# Editing a nanobody against a molybdopterin synthase sulfur carrier subunit

The target is the molybdopterin synthase sulfur carrier subunit from Alcaligenaceae.

Target sequence: MITSGEPASSTAAGAAIQLLYFARVAELTGRRAERYALPGGGPVTGSDLLAQLGQRYPELAGASRLRLAVNQTHAKPGVLIHAGDEVAVFEPVTGG

Starting nanobody, numbered sequentially along the chain: QVQLVETGGGLVQAGGSLRLSCAASGNTSNIDVMGWYRQAPGKQRELVAAITRSGMEIYADSVQGRFTISRDNAKNAVYLQMNSLTPEDTAVYFCNALVIIYGGGIKTRDYWGQGTQVTVSS

Modelled complex:
């Protein structure tokens, strides 16, 4: 989806983020990437985002150890996610 | 449309270090994520590390603090510095590139190298 009035970018048509899915998360969602519109234009917490993804992709609800990275670093569940952010979702590999 | 070539694998003793390199060629301008996966005998391929175009780095827990991924956009290359290696790191390491194609919806393409063997002895 591309915005009106702005260059086609990560902020198209409203507040959105770029989700990147890795490893098991990519398998469970069937996607490697997705543009995701933030409800109400954002911001949202990492915990709220993971809950919303669990509703959209019920198979993720069984993956109890999902991790987020936001922009440059791994993030805590309370991180605020704003429009234009790049957000990776993955499971940690056990044994590390 | 994208070709990936891994180098830098080999045999190393436990506690040692190796640096893997992956050079991309072909239509490389749209690569959004580059990364490393590994597959040990009898196991499924697993993510090791990835780096996005914006510089976001992602690591598996098993390598966090020991491995560092970096990217040289001018050379279309990605590197994996592997320190404090243990026999559990023995695997074939594959380079991966993800291209995201925008239009109507989002499409993705994954490209894979042929792999390079890393063997950690003792």
């Amino acid at each position: 989806m591309i915005t009106s009035g702005e260059p086609a970018s990560s902020t198209a048509a409203g507040a959105a983020i770029q989700l990147l899915y890795f490893a098991r998360v990519a398998e469970l969602t069937g996607r490697r990437a997705e543009r995701y519109a933030l409800p109400g234009g954002g911001p949202v917490t990492g915990s709220d985002l993971l809950a919303q993804l669990g509703q959209r992709y019920p198979e993720l609800a069984g993956a109890s150890r999902l991790r987020l990275a936001v922009n440059q670093t791994h993030a805590k569940p309370g991180v605020l996610i704003h429009a234009g952010d790049e957000v990776a979702v993955f499971e940690p590999v056990t044994g590390g | 449309q994208v070709q990936l070539v891994e180098t830098g694998g080999g045999l190393v003793q436990a506690g040692g270090s190796l640096r893997l390199s992956c050079a991309a060629s072909g239509n490389t301008s749209n690569i959004d994520v580059m990364g490393w996966y590994r597959q040990a005998p009898g196991k499924q391929r697993e993510l090791v590390a990835a780096i996005t175009r914006s510089g976001m780095e992602i690591y598996a827990d098993s390598v966090q603090g020991r491995f560092t991924i970096s990217r040289d956009n001018a050379k279309n290359a990605v590197y994996l510095q592997m320190n404090s290696l243990t026999p559990e790191d023995t695997a074939v390491y594959f380079c991966n590139a993800l291209v995201i194609i925008y239009g109507g919806g989002i499409k993705t393409r994954d490209y894979w190298g042929q792999g390079t063997q890393v063997t950690v002895s003792s």

All structures and effects on binding described here are computed, and none has been checked by experiment.

## Round 1: Met56Leu

Each round edits the template, the best design so far. In the binder's CDR2, Met56 lies against target Ala69, Val70, Asn71, Gln72, Glu86 and Ala88. What happens if it becomes leucine?

Prediction: The edit is advantageous and enters the template. Leu56 keeps target Ala69, Val70 and Gln72, adds Thr73 and gives up the others. Leucine is similarly hydrophobic but less flexible, so it may cost less to hold in place.

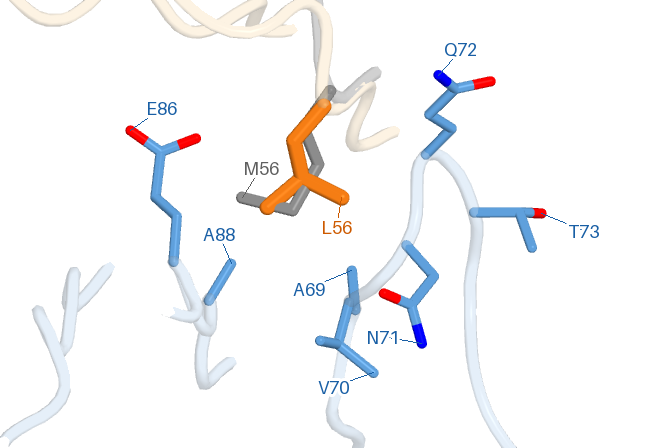
Met56Leu beside target Ala69, Val70, Gln72 and Thr73, with the old side chain gray, the new one orange and target residues blue. Only one of the repeated predictions is pictured each time, with dashes for its possible hydrogen bonds; the text goes by what most predictions agree on, which may be fewer bonds.

## Round 2: Ser54Arg

Binder Ser54, also in CDR2, hydrogen-bonds to target Glu86. How does a long, positively charged arginine fare here?

Prediction: Affinity decreases, and the template stands. Arg54 hydrogen-bonds to target Asn71 and makes a backbone hydrogen bond with Gln72, but only packs against Glu86. Binder Glu57 gains a backbone hydrogen bond with target His74, while binder Leu56 and Ile58 lose target Val70 and Ala88, respectively. In this setting, the losses seem to outweigh the gains.

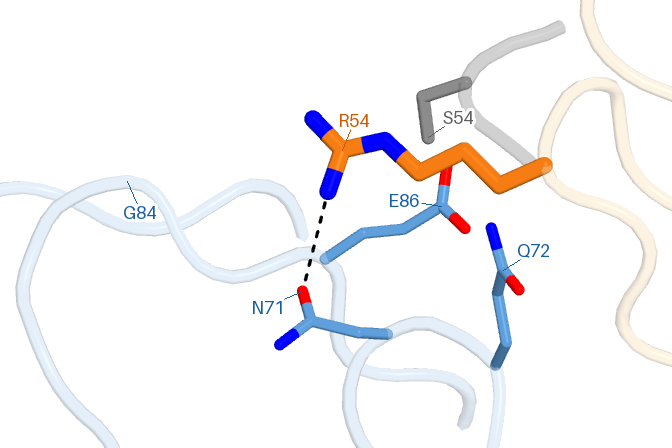
Ser54Arg with target Asn71, Gln72, Gly84 and Glu86.

## Round 3: Tyr102Thr

Tyr102 in the binder's CDR3 makes a hydrogen bond with target Gln18. What follows from replacing it with the smaller threonine?

Prediction: The variant is superior by the score and becomes the template. Thr102 has no consistent contact with the target, so the contacts do not explain the gain. The bond to Gln18 appears dispensable.

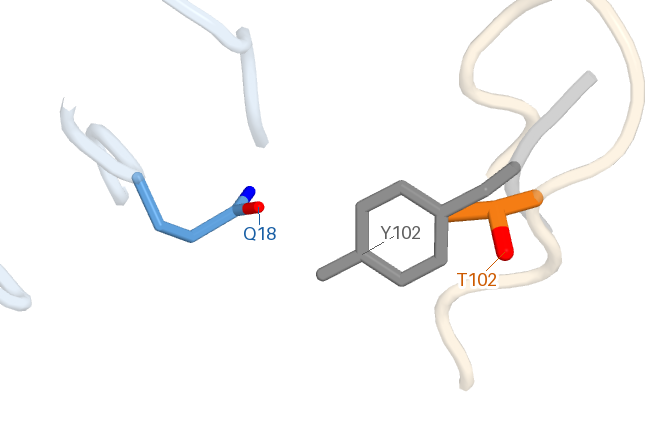
Tyr102Thr with target Gln18.

## Round 4: Leu56Met

Binder Leu56 now touches target Ala69, Val70, Gln72, Thr73 and Glu86. With Thr102 in place, how does a return to methionine compare?

Prediction: Affinity decreases, so leucine stays. Met56 trades target Thr73 for Asn71, and neighbouring binder Glu57 loses its backbone-to-backbone hydrogen bond with target Gln72. As in round 1, the compact, branched side chain seems the better fit.

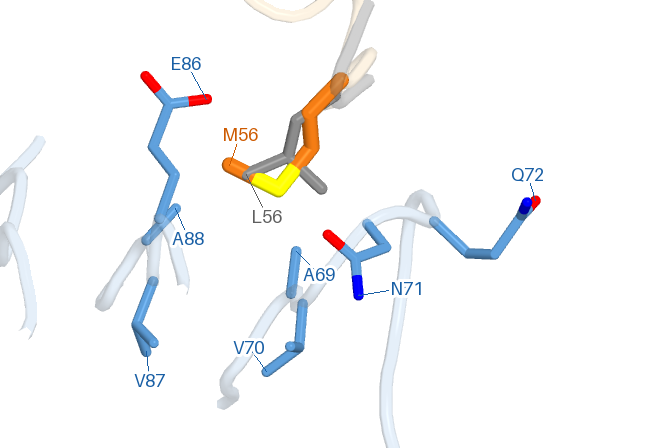
Leu56Met among target Ala69, Val70, Asn71, Gln72 and Glu86.

## Round 5: Leu56Asp

Aspartate resembles leucine in shape but carries a negative charge. What does it do in place of binder Leu56, against the same patch from target Ala69 to Glu86?

Prediction: The edit is severely damaging and is dropped. The model finds no convincing placement for the binder. Burying a charge against target Ala69 and Val70, close to the like-charged Glu86, is probably costly.

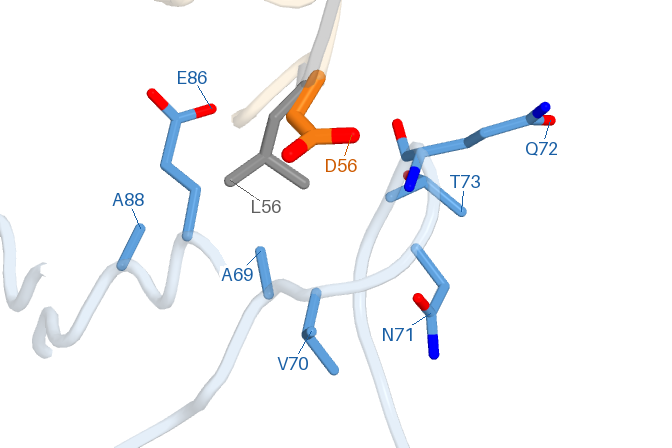
Leu56Asp, overlaid on the template's pose, with target Ala69, Val70, Gln72 and Glu86.

## Round 6: Val33Phe

Val33 in the binder's CDR1 rests on target Leu20 and Phe22. How does this hydrophobic patch respond to a phenylalanine?

Prediction: Affinity decreases sharply, and valine is kept. Phe33 touches target Phe22 and Arg32 but misses Leu20. Binder Asp61 gains target Val93, while CDR2 loses its contact with target Thr73 and the backbone bond from binder Glu57 to target Gln72. The ring may be too large, shifting how the binder sits.

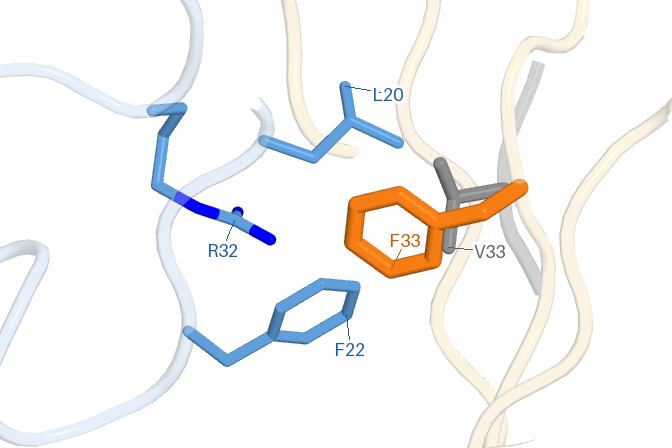
Val33Phe with target Leu20, Phe22 and Arg32.

## Round 7: Ile106Trp

Binder Ile106, in CDR3, lies along the target strand formed by Ala33, Glu34 and Arg35. What is the effect of tryptophan's broad ring system?

Prediction: The variant is far inferior by the score and is set aside. Trp106 swaps target Ala33 for Gln18. The binder's framework picks up target Ala23, Arg32 and Val93, but CDR2 loses target Thr73, Ala88 and the backbone bond to Gln72. Such distant changes suggest that the bulk tilts the whole binder.

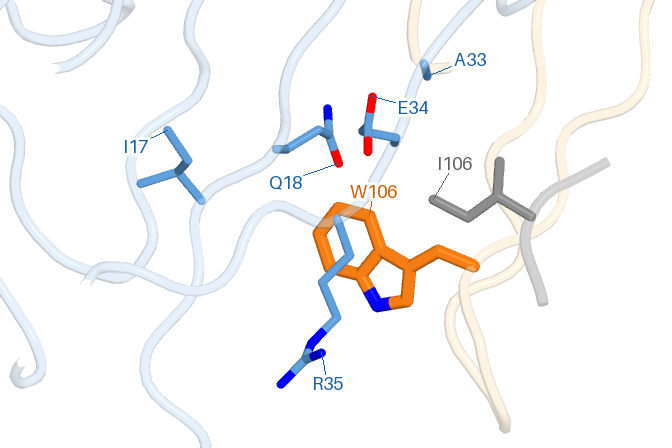
Ile106Trp with target Gln18, Ala33, Glu34 and Arg35.

## Round 8: Asp110Ser

Asp110 in the binder's CDR3 packs against target Arg32 and forms a salt bridge with it. What changes with a neutral serine?

Prediction: The edit is highly damaging, and aspartate remains. No reliable binding arrangement emerges. Serine can hydrogen-bond but cannot balance the arginine's charge, which suggests that the salt bridge anchors the complex.

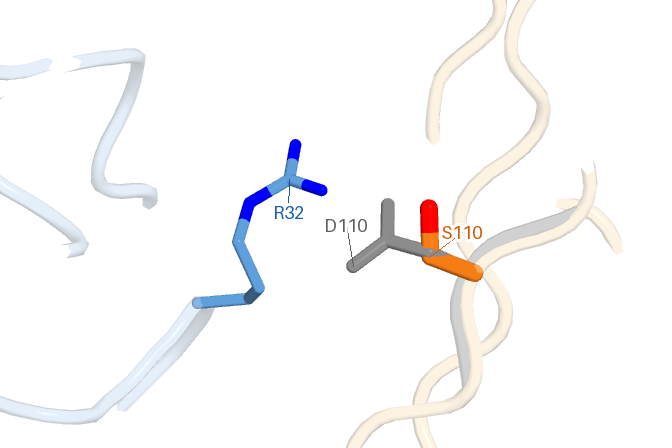
Asp110Ser, overlaid on the template's pose, with target Arg32.

## Round 9: Thr108Val

Binder Thr108, in CDR3, also touches target Arg32. Valine has nearly the same shape, with a methyl in place of the hydroxyl. How do they compare?

Prediction: Affinity decreases, leaving the template unchanged. Val108 still touches Arg32, so the contacts offer no explanation. The hydroxyl may better suit these charged surroundings or help shape the loop.

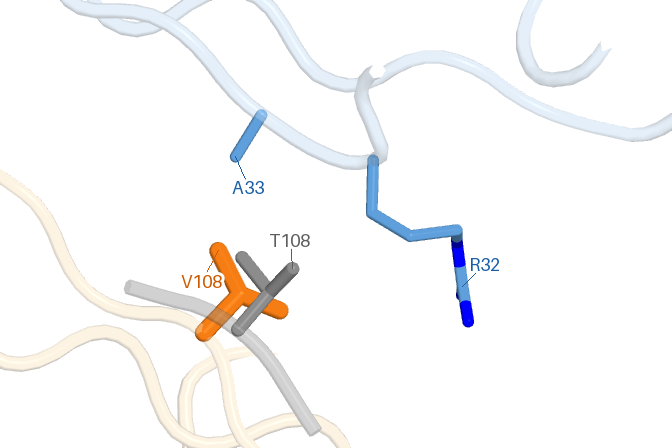
Thr108Val with target Arg32 and Ala33.

## Round 10: Leu98Phe

Leu98 is another CDR3 residue of the binder that leans on target Arg32. What does an aromatic ring do there?

Prediction: The edit is damaging and is not kept. Phe98 retains target Arg32 and reaches Leu20, but binder Glu57 loses its backbone bond to target Gln72. Extra packing here may come at the expense of the fit at CDR2.

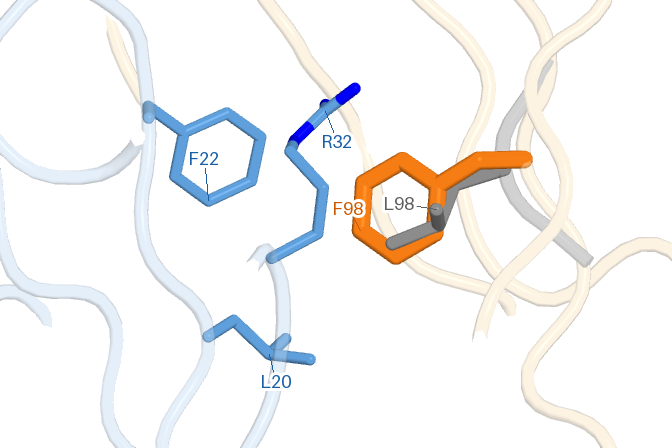
Leu98Phe with target Leu20, Phe22 and Arg32.

## Round 11: Glu57Thr and Leu98Trp

Binder Glu57, in CDR2, shares a backbone hydrogen bond with target Gln72, and binder Leu98 touches target Arg32. How do threonine and tryptophan, respectively, fare together?

Prediction: The pair is inferior by the score, and neither edit is retained. Thr57 only grazes target Ala69 and Gln72. Trp98 spans target Leu20, Phe22 and Arg32, while binder Val33, Leu56 and Ile58 lose target Leu20, Thr73 and Ala88, in that order. The large ring may displace existing packing, but the two effects cannot be separated.

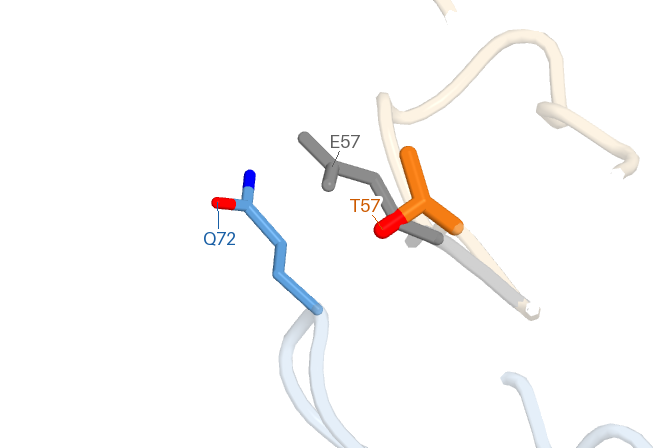
Glu57Thr with target Gln72.

## Round 12: Leu98Ile

Isoleucine matches leucine in size but branches closer to the backbone. What happens when it replaces binder Leu98 against target Arg32?

Prediction: Affinity decreases, so Leu98 stays. Ile98 still touches target Arg32, and binder Tyr37 gains a hydrogen bond to it. However, CDR2 loses target Thr73 and its backbone bonds with Gln72 and His74. Shape, as well as size, seems to matter at position 98.

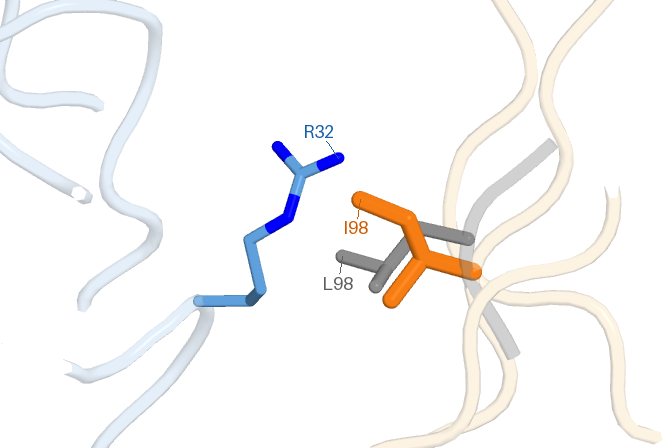
Leu98Ile with target Arg32.

## Round 13: Ile58Leu and Ile100His

Binder Ile58, in CDR2, covers target Phe22, Ala88 and Phe90, while binder Ile100, in CDR3, touches target Ala33. What results from leucine at the first position and histidine at the second?

Prediction: The combination is strongly damaging and is discarded. Leu58 keeps all three partners, whereas His100 makes no lasting contact. Binder Thr52 gains target Leu20, but CDR2 again loses target Thr73 and the backbone bonds with Gln72 and His74. Lost hydrophobic packing at position 100 is a plausible cause, though neither edit is tested alone.

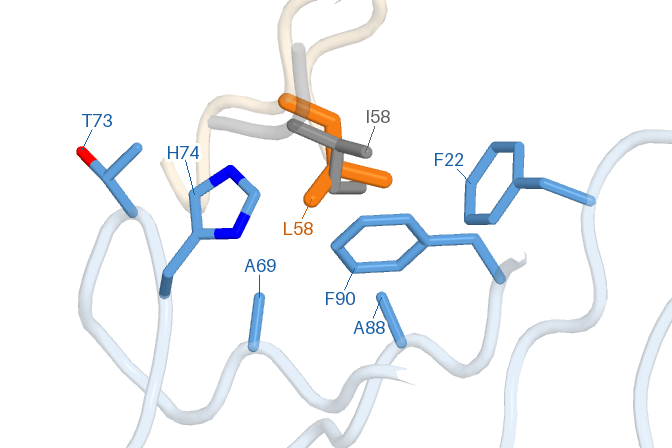
Ile58Leu with target Phe22, Ala88 and Phe90.

## Round 14: Ser54Arg and Glu57Lys

In the binder, Ser54 hydrogen-bonds to target Glu86, and Glu57 bonds through its backbone to target Gln72. What happens when both become positively charged?

Prediction: Affinity increases greatly, and both edits join the template. Arg54 hydrogen-bonds to the backbone of target Gly84 and packs against Glu86, while Lys57 only brushes target Ala69 and His74. Binder Leu47 gains target Phe90 and binder Asp61 gains target Val93, though binder Leu56 loses target Thr73.

A more positive CDR2 may complement the target's acidic Asp85 and Glu86. Yet Ser54Arg alone was inferior by the score in round 2, before Thr102 arrived, and Glu57Lys is not tested alone, so the credit goes to the pair.

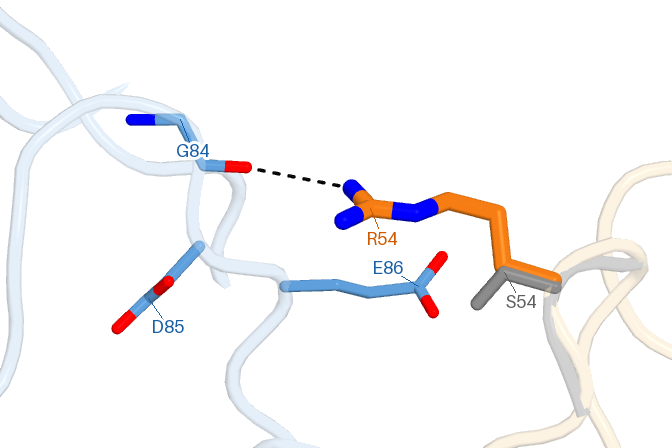
Ser54Arg with target Gly84, Asp85 and Glu86.

## Round 15: Asp110Ala

In the new template, binder Asp110 still forms a salt bridge with target Arg32. How does alanine perform in its place?

Prediction: The variant is far inferior by the score and is not adopted. Ala110 has no stable target contact, and the binder docks differently. Together with round 8, this suggests that the charge pair helps set the binder's orientation.

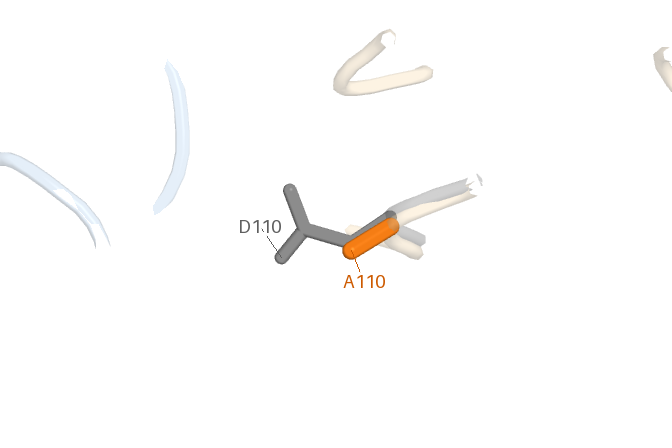
Asp110Ala, with the old binder overlaid on the new pose and no target residue near enough to draw.

## Round 16: Arg54Tyr

Binder Arg54 bonds to the backbone of target Gly84 and rests against Glu86. What does a large but uncharged tyrosine do here?

Prediction: Affinity decreases steeply, so arginine is retained. Tyr54 makes only glancing contact with target Gln72 and Glu86, and the bond to Gly84 is gone. Alongside Lys57, arginine's charge and flexible reach probably matter more than its bulk.

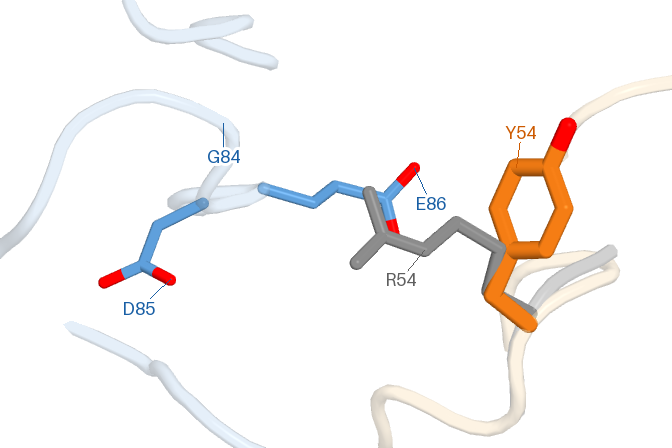
Arg54Tyr with target Gly84, Asp85 and Glu86.

## Round 17: Ala50Val

Ala50 in the binder's CDR2 sits against target Phe22. What is the effect of adding two methyl groups to make valine?

Prediction: The edit is damaging, and alanine stays. Val50 still touches target Phe22, and the binder gains hydrogen bonds with target Asn71 and His74 and an extra contact with Val93. But binder Val33, Leu47 and Leu56 lose target Leu20, Phe90 and Val70, respectively. Valine may act as a wedge that loosens the surrounding packing.

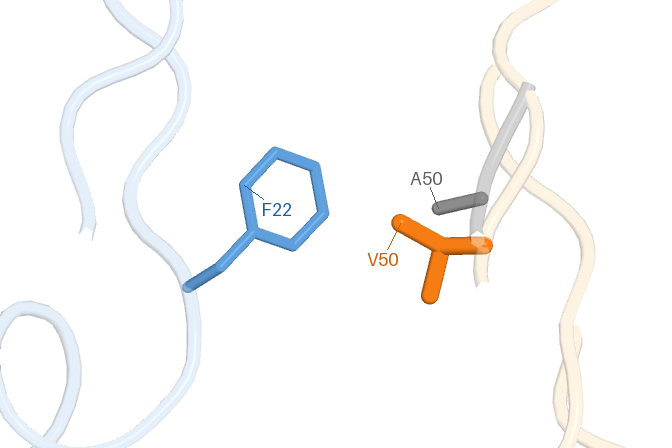
Ala50Val with target Phe22.

## Round 18: Thr108Ile

Binder Thr108 lies against target Arg32. How does the longer, nonpolar isoleucine compare?

Prediction: It is much inferior by the score, and threonine is kept. Ile108 leaves target Arg32 and scarcely meets Ala33. Binder Leu56 gains target Ala88, but the binder loses Leu47's contact with target Phe90, Ile106's with target Ala33, and Asp61's backbone bond with target Pro92. Taken with round 9, this points to a preference for a small, polar side chain.

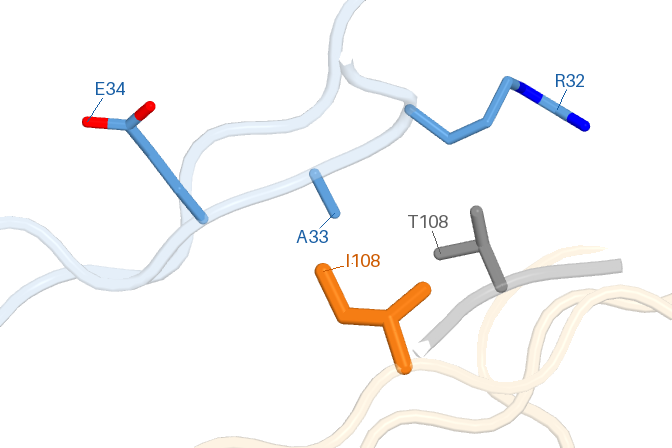
Thr108Ile with target Arg32, Ala33 and Glu34.

## Round 19: Ala50Gly and Ile58Gln

Binder Ala50 and Ile58 both touch target Phe22, and Ile58 also meets Phe90. What follows from glycine at position 50 and glutamine at 58?

Prediction: The pair is severely damaging, and the template is unchanged. The model cannot place the binder with confidence. Removing a methyl and introducing a polar amide probably leaves the target's aromatic patch poorly covered, though each edit's share is unknown.

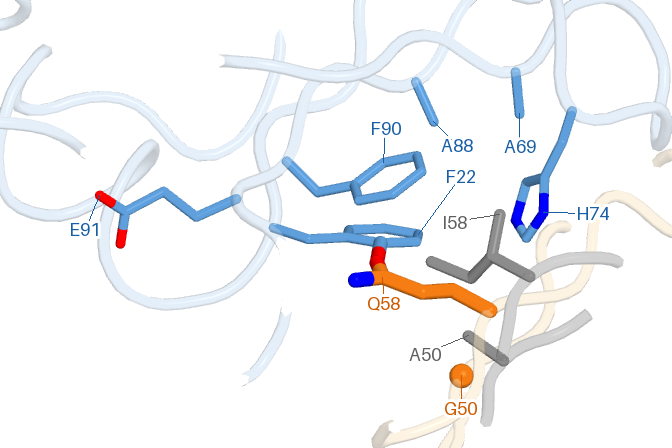
Ala50Gly and Ile58Gln with target Phe22, Ala88 and Phe90.

## The resulting design

The best design is the one from round 14, carrying Ser54Arg, Met56Leu, Glu57Lys and Tyr102Thr. It is far superior to the starting nanobody by the score, and its interface is modelled with confidence.

Final sequence: QVQLVETGGGLVQAGGSLRLSCAASGNTSNIDVMGWYRQAPGKQRELVAAITRRGLKIYADSVQGRFTISRDNAKNAVYLQMNSLTPEDTAVYFCNALVIITGGGIKTRDYWGQGTQVTVSS

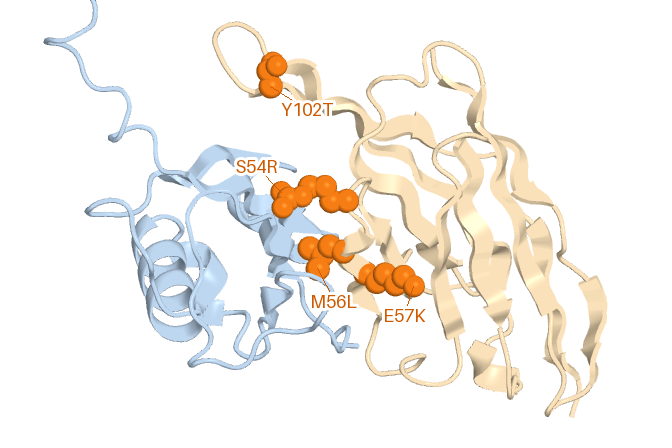
The final complex, with the target pale blue, the binder pale orange and the side chains that differ from the start as orange spheres.

## What this target wants from a binder

The predictions favor close hydrophobic cover of target Leu20, Phe22 and Phe90, supplied by binder Val33, Leu47, Ala50 and Ile58. They also favor leucine at binder position 56, against target Ala69 and Val70. Beside it, binder Arg54 paired with Lys57 suits the region around target Gly84 and Glu86, where binder Thr52 supplies a hydrogen bond.

Around target Arg32, the predictions favor a negative charge at binder position 110, leucine at 98 and a small, polar threonine at 108. Binder Ile100 and Ile106 cover the adjoining target strand, while position 102 needs no direct contact. Binder Asp61 forms a second salt bridge, with target Arg67, though no edit tests it.

The predictions argue against extra bulk at binder positions 33, 50, 98 and 106, aspartate at 56, nonpolar replacements at 108 and loss of the charge at 110. They favor side chains that preserve the fit of the whole interface, since a new local contact often comes with losses elsewhere.